Q: What is the target, and how does the starting design sit on it?

A: The target is serine/threonine-protein phosphatase 5 from a flowering plant, and the binder is a nanobody, numbered sequentially along its chain. Structures and outcomes here all come from computation, not experiment.

Target: MGDSSNSNVQKAEELKLRANDAFKANKFSQAVELYDQAIDLNGSNAVYWANRAFAHTKLEEYGSAVQDATKAIEIDPKYSKGYYRRGAAYLAMGKFKEALKDFQQVSGL

Starting design: QVQLQESGGGLVQPGGSLRLSCAASGDFPEPGYVGWYRQAPGHQRELVAVKDDPGKQVYTESVKGRFTISRDNARKMVYLQMNSLKPEDTAVYYCNAFFFTDDDVDDDLYNYWGQGTQVTVSS

The two are predicted to dock like this:
């Protein structure tokens, strides 16, 4: 059994790349499963949460998208992509005041 | 490399109308969201309207019912139709587009701005 600490971070990144490939192939459920695995190995990476939020949005799972994007923002409150993904999910839900607030935050205002 | 160029600003009387245009140039994929922002003297730049593709849009409360955002993806154009203009609409208006590249799920959000066009509502 190899060294798990650096190996887990590297494995999480490899899983994210595979999830991104699945996402680009429009295999959004598969992308979510691969992001799940990346998050299990490295749950403190805001990028993984924001990417899973986007996959959830493509699946019209907007509640899950808001939860994941919120986690990305909690991890990194200056991560513009977290606000963008949450704003997009809120807009799709018809939560317009919430979407405007998040999109304003993306612009650095 | 995307460049945005606004046009259509100018001086107009209260109650008048203007149509702002935003032309995108370069090798430009369709953005996810487009928007219009404005900045009045002494204020921060604020969101006016945002529109996705295919068609959901949202407006800040002060312009709702008076402004309409639209887009023409074939011509790479974004528009803001501004009706019933008021002196408080006086500002520089900025076109904005958000998108990711072909690898954009993992890449940074690209946030493009135009140079702005002045709208002045005054009698």
């Amino acid at each position: 059994m190899g060294d798990s600490s650096n190996s887990n971070v590297q494995k999480a990144e490899e899983l994210k790349l595979r999830a991104n490939d699945a996402f680009k192939a429009n295999k959004f459920s598969q992308a979510v499963e691969l992001y799940d695995q990346a998050i299990d190995l490295n749950g403190s990476n805001a990028v993984y949460w924001a990417n899973r939020a986007f996959a959830h949005t493509k699946l019209e799972e907007y509640g899950s998208a808001v939860q994941d994007a919120t986690k990305a923002i909690e991890i990194d409150p200056k991560y513009s992509k977290g606000y963008y993904r949450r704003g997009a999910a809120y807009l799709a839900m018809g939560k317009f005041k919430e979407a405007l607030k998040d999109f304003q935050q993306v612009s650095g205002l | 490399q995307v460049q945005l160029q606004e046009s259509g600003g100018g001086l107009v009387q209260p109650g008048g109308s203007l149509r702002l245009s935003c032309a995108a140039s370069g090798d430009f994929p369709e953005p996810g969201y487009v928007g219009w922002y404005r900045q009045a003297p002494g204020h921060q730049r604020e969101l006016v309207a945002v529109k996705d593709d295919p068609g959901k849009q949202v407006y800040t409360e002060s312009v709702k019912g008076r402004f309409t955002i639209s887009r023409d993806n074939a011509r790479k154009m974004v528009y803001l139709q501004m009706n019933s203009l008021k002196p408080e609409d006086t500002a520089v208006y900025y076109c904005n587009a958000f998108f990711f590249t072909d690898d954009d799920v993992d890449d940074d959000l690209y946030n493009y701005w135009g140079q702005g066009t002045q709208v002045t509502v005054s009698s």

The binder's CDR3 reaches across the target's helices, from K16 and F23 to K81, Y84 and R85. CDR1 and CDR2 cover a hydrophobic stretch around target L91, F96, L100 and F103, while the framework hydrogen-bonds to target Q104 and S107.

Q: In CDR1, G32 grazes target Y84, and Y33 rests against target Y84, A88, L91 and F103. Does G32Q+Y33T give the target a stronger partner?

A: No, an equivalent one is predicted, so the start remains the incumbent. Q32 still only grazes Y84, and T33 hydrogen-bonds to it, perhaps offsetting the lost ring contacts.

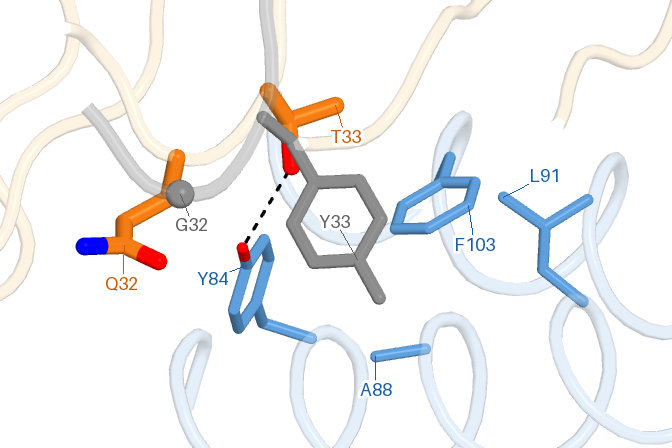
G32Q+Y33T near target Y84, A88, L91 and F103, with old side chains gray, new ones orange and target residues blue. Throughout, dashed lines are the polar contacts of just the one model drawn; the text counts only contacts that most of the models share.

Q: K56 in CDR2 lies against target L91 and hydrogen-bonds to the backbone of target A92. Does K56R tighten or loosen the modelled complex?

A: Neither. Arginine touches both residues but lacks that hydrogen bond. One long, positive side chain seems about as suitable as the other.

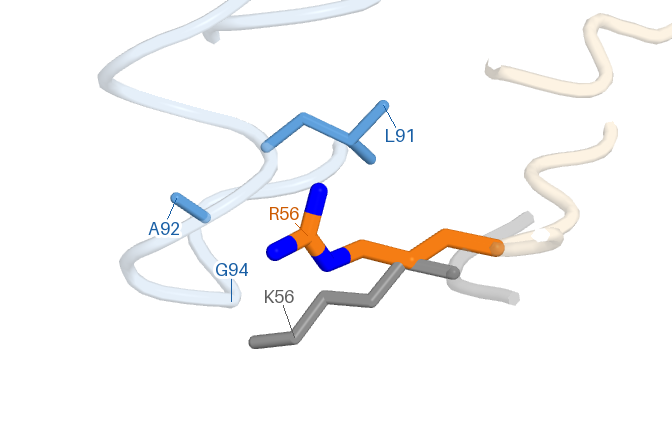
K56R beside target L91, A92 and G94.

Q: In CDR3, F98 contacts target Y84 and V106, while V105 sits among target N20, F23, N51 and F54. Would changing both along with Y33, as Y33F+F98V+V105I, make binding worse or better?

A: Neither, by prediction. F33 keeps Y84 and F103, V98 has no stable contact, and I105 loses F54. New hydrogen bonds from binder N96 and N111 may compensate.

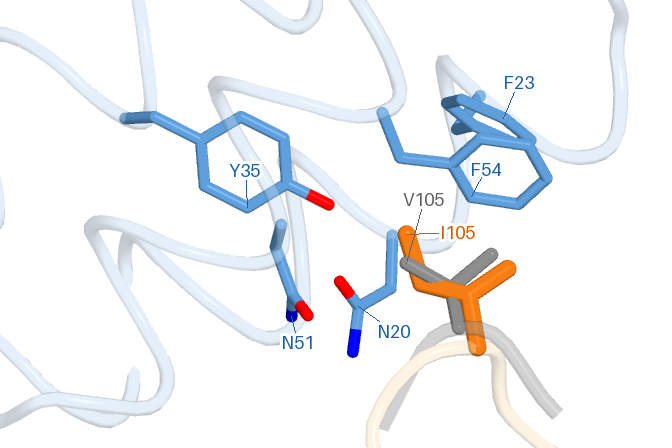
V105I among target N20, F23, Y35, N51 and F54.

Q: V58 in CDR2 touches target L91, F96 and L100, and the binder's L109 in CDR3 touches target Y84. Should V58I+L109T bind worse than the incumbent?

A: No, it should bind about the same. I58 additionally reaches target A99 and F103, and T109 hydrogen-bonds to target K81. But the binder shifts and several of its aromatic residues lose contacts, possibly cancelling those gains.

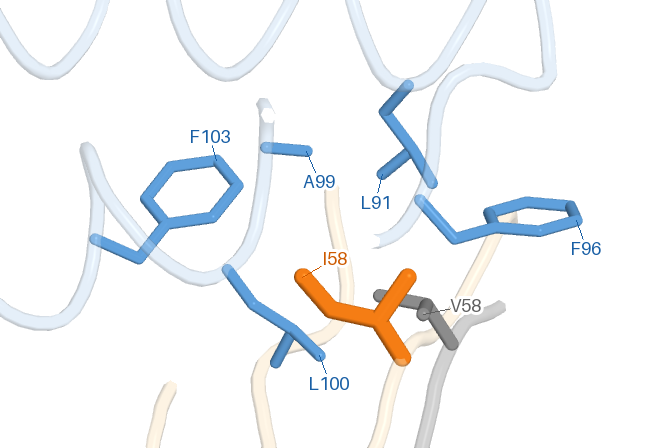
V58I with target L91, F96, A99, L100 and F103.

Q: Binder G32, Y33 and L109 all border target Y84. What is the expected effect of G32L+Y33F+L109P?

A: It is expected to diminish binding. P109 stays against Y84, but F33 leaves it and L32 finds no lasting partner. The binder moves, and its L47 loses target L100 and the hydrogen bond to Q104. Proline may constrain CDR3 awkwardly, though its effect is not isolated.

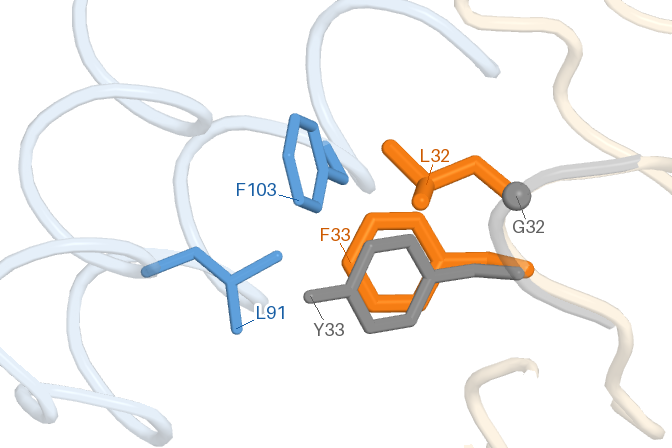
G32L+Y33F near target L91 and F103, with the old binder laid onto the new pose.

Q: V58 meets the hydrophobic stretch, V105 the site around target F23, and N111 in CDR3 skims target V106 and S107. Does V58A+V105L+N111V make a stronger partner?

A: Yes, a stronger one is predicted, and it becomes the incumbent. A58 keeps F96 and L100, and binder V50 now reaches L100 too. L105 retains valine's neighbours and its backbone hydrogen bond to target K81, while V111 remains peripheral. Alanine may allow closer seating and leucine a better fit, but neither can be credited alone.

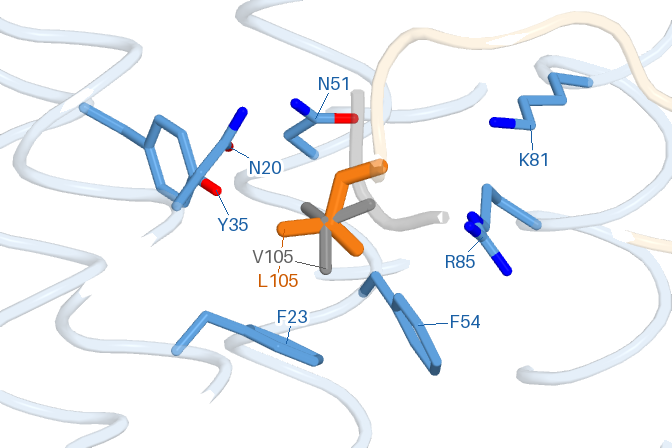
V105L among target N20, F23, Y35, N51, F54, K81 and R85.

Q: Now A58 touches target F96 and L100, F98 touches target Y84 and V106, and D103 in CDR3 brushes target K24. Does A58I+F98V+D103G tighten or loosen the model?

A: It loosens the modelled complex. I58 gains target L91, but both it and binder V50 lose L100. Neither V98 nor G103 holds a contact. The cost could lie in any of these changes.

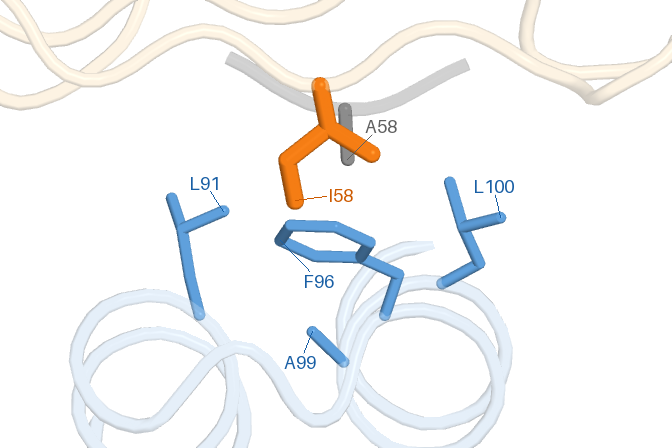
A58I with target L91, F96, A99 and L100.

Q: G32 now hydrogen-bonds through its backbone to target Y84, F100 in CDR3 leans on that tyrosine, and V111 skims target V106 and S107. Would G32T+F100L+V111I be worse or better?

A: Neither, in the prediction. T32 adds a hydrogen bond to Y84 and I111 settles against V106, whereas L100 of the binder only brushes target K81, Y84 and R85. Gains and losses may balance.

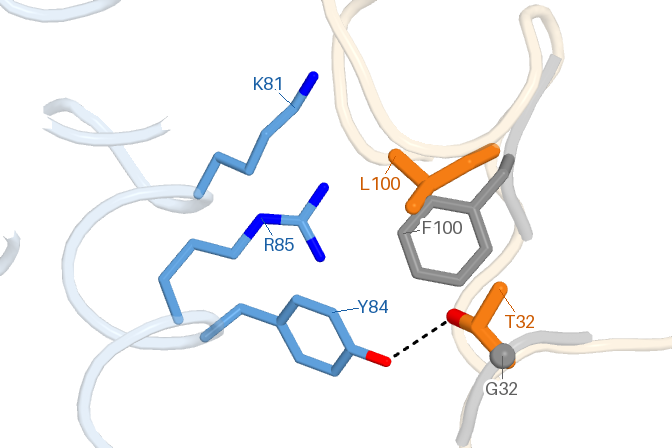
G32T+F100L beside target K81, Y84 and R85.

Q: Y33 touches target Y84 and F103, A58 target F96 and L100, and L105 the site around target F23. Should Y33W+A58M+L105M bind worse?

A: Yes, it is predicted to bind worse than the incumbent. M105 keeps leucine's contacts, but W33 and M58 give up F103 and L100 respectively and both reach target L91. Binder Y37 loses its hydrogen bond to target S107. The added bulk may disturb how the framework sits.

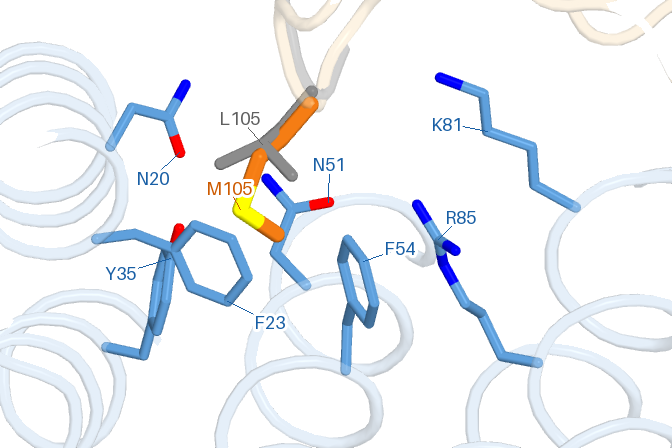
L105M among target N20, F23, Y35, N51, F54, K81 and R85.

Q: The binder's L109 lies against target K81 and Y84. What is expected from L109F?

A: Diminished binding is expected. The ring keeps both neighbours and adds target S80 and V106, so the contacts don't explain the loss. It may simply fit less comfortably.

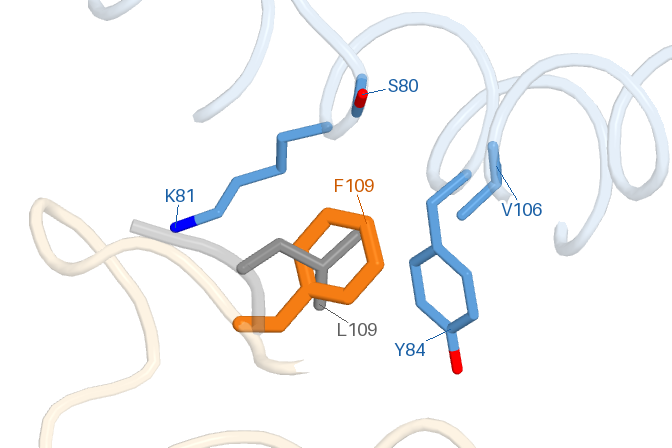
L109F with target S80, K81, Y84 and V106.

Q: Y33 contacts target Y84 and F103, and F100 also contacts Y84. Does Y33L+F100D offer the target a stronger partner?

A: Yes, the prediction is stronger, and both substitutions are carried forward. L33 preserves tyrosine's contacts with a smaller side chain. D100 stays against Y84 and forms salt bridges with target K81 and R85. Pairing with those positive charges, which phenylalanine and leucine cannot do, is a plausible cause, though L33 may contribute.

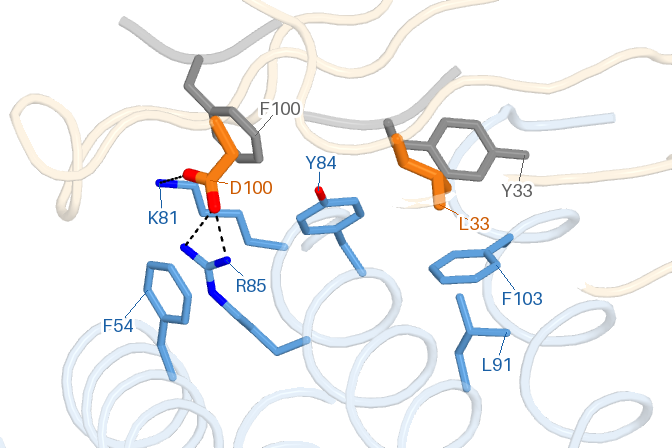
Y33L+F100D with target F54, K81, Y84, R85, L91 and F103.

Q: D104 in CDR3 has only slight contact with target K81. In the model, does D104N tighten or loosen the complex?

A: Neither; the modelled strength is about the same. N104 makes a backbone hydrogen bond to K81, and the negative charge appears dispensable here.

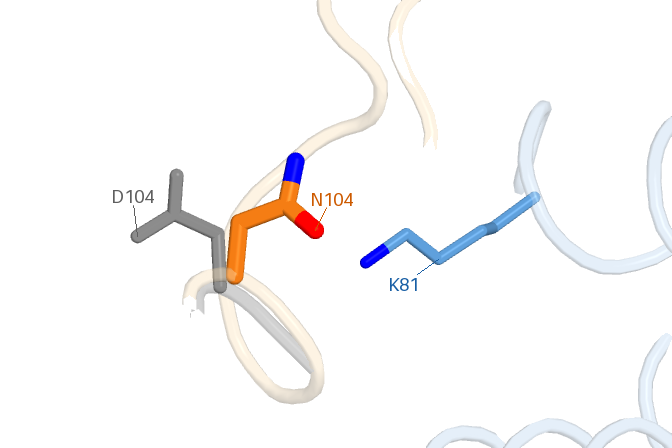
D104N beside target K81.

Q: D107 in CDR3 hydrogen-bonds to target K81 through its backbone. Would D107A make binding worse or better?

A: Neither is predicted, so the incumbent stands. Alanine keeps the bond, which presumably explains why the acidic side chain is not missed.

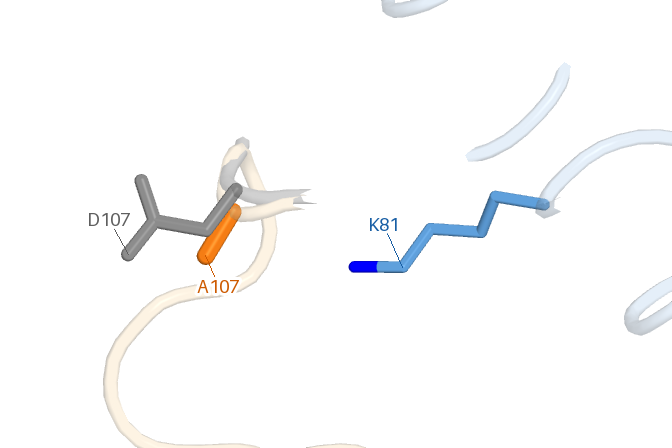
D107A beside target K81.

Q: F98 still rests against target Y84 and V106. Should F98V alone bind worse than the incumbent?

A: No, it should bind better, and it becomes the incumbent. V98 holds both contacts, while binder L109 gains target S80 and K81. Valine had no stable contact in the earlier variants that tied or lost, so its benefit seems to depend on its surroundings, perhaps L33 and D100.

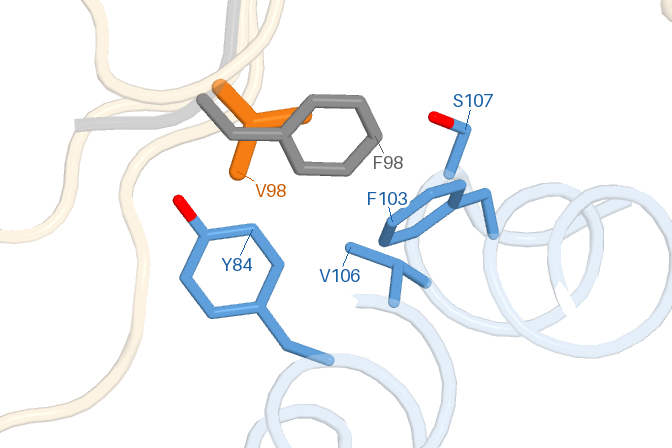
F98V with target Y84, F103, V106 and S107.

Q: In CDR2, D53 has no consistent target contact, and K56 touches target L91. What is the expected effect of D53P+K56R?

A: Essentially none is expected. P53 stays out of contact and R56 adds target A92, again suggesting that arginine offers no advantage over lysine.

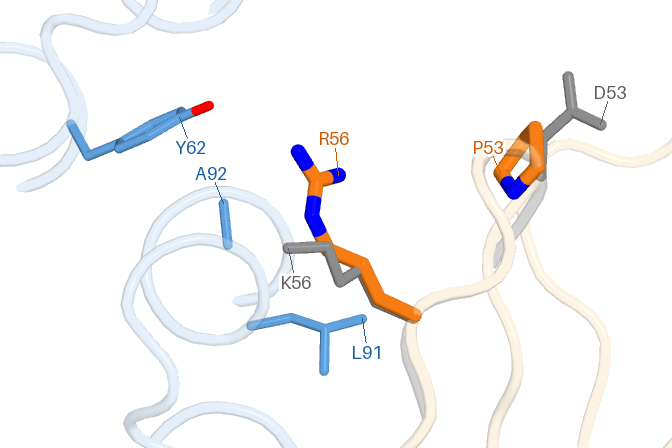
D53P+K56R near target Y62, L91 and A92.

Q: Q57 in CDR2 grazes target L91 and F96, T101 in CDR3 has no regular partner, and D107 bonds to target K81 through its backbone. Does Q57T+T101D+D107A make a stronger partner?

A: Yes, a stronger one is predicted, and all three are kept. The contacts are unchanged and do not explain the gain. Since D107A alone was neutral, the other substitutions or the combination probably matter.

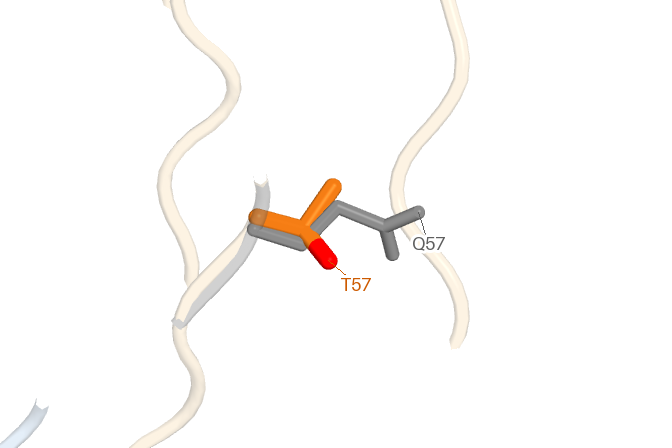
Q57T, with no target residue close enough to be drawn.

Q: Which design is best overall?

A: That last variant, which has a confidently modelled interface and is predicted to bind far better than the start. It carries Y33L+Q57T+V58A+F98V+F100D+T101D+V105L+D107A+N111V.

Final design: QVQLQESGGGLVQPGGSLRLSCAASGDFPEPGLVGWYRQAPGHQRELVAVKDDPGKTAYTESVKGRFTISRDNARKMVYLQMNSLKPEDTAVYYCNAVFDDDDDLDADLYVYWGQGTQVTVSS

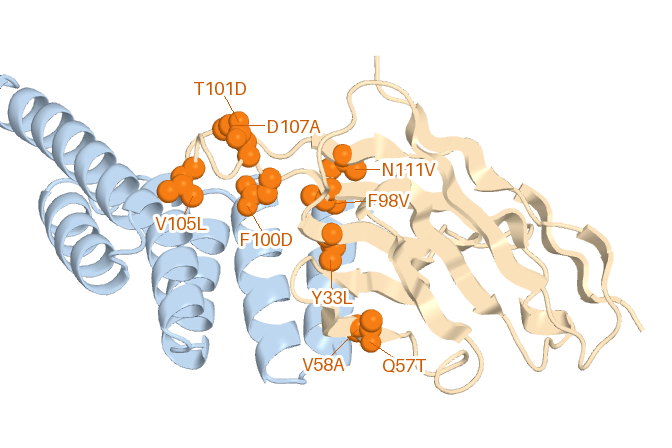
The final complex, with the target pale blue, the binder pale orange and side chains that differ from the start as orange spheres.

Q: What does this target want from a binder?

A: The predictions favor modest aliphatic side chains around target Y84, F103 and V106: leucine at binder positions 33 and 109 and, in that setting, valine at 98. They favor an acid at 100 to pair with target K81 and R85, alanine at 58 against target F96 and L100, and leucine at 105 against target F23 and F54. Of the substitutions kept, only F98V improves the prediction as a single change; the others arrived in groups.

The favored design also has backbone hydrogen bonds from binder 105 and 107 to target K81, a salt bridge from binder D106 to target K16, and framework hydrogen bonds from Y37 and L47 to target S107 and Q104. Acidic side chains at binder 104 and 107 appear optional.

The predictions argue against phenylalanine at binder 109 and, less certainly, proline there, tryptophan at 33 or bulky residues at 58. Extra contacts alone do not reliably improve predicted binding, and two of the weaker variants give up a framework hydrogen bond.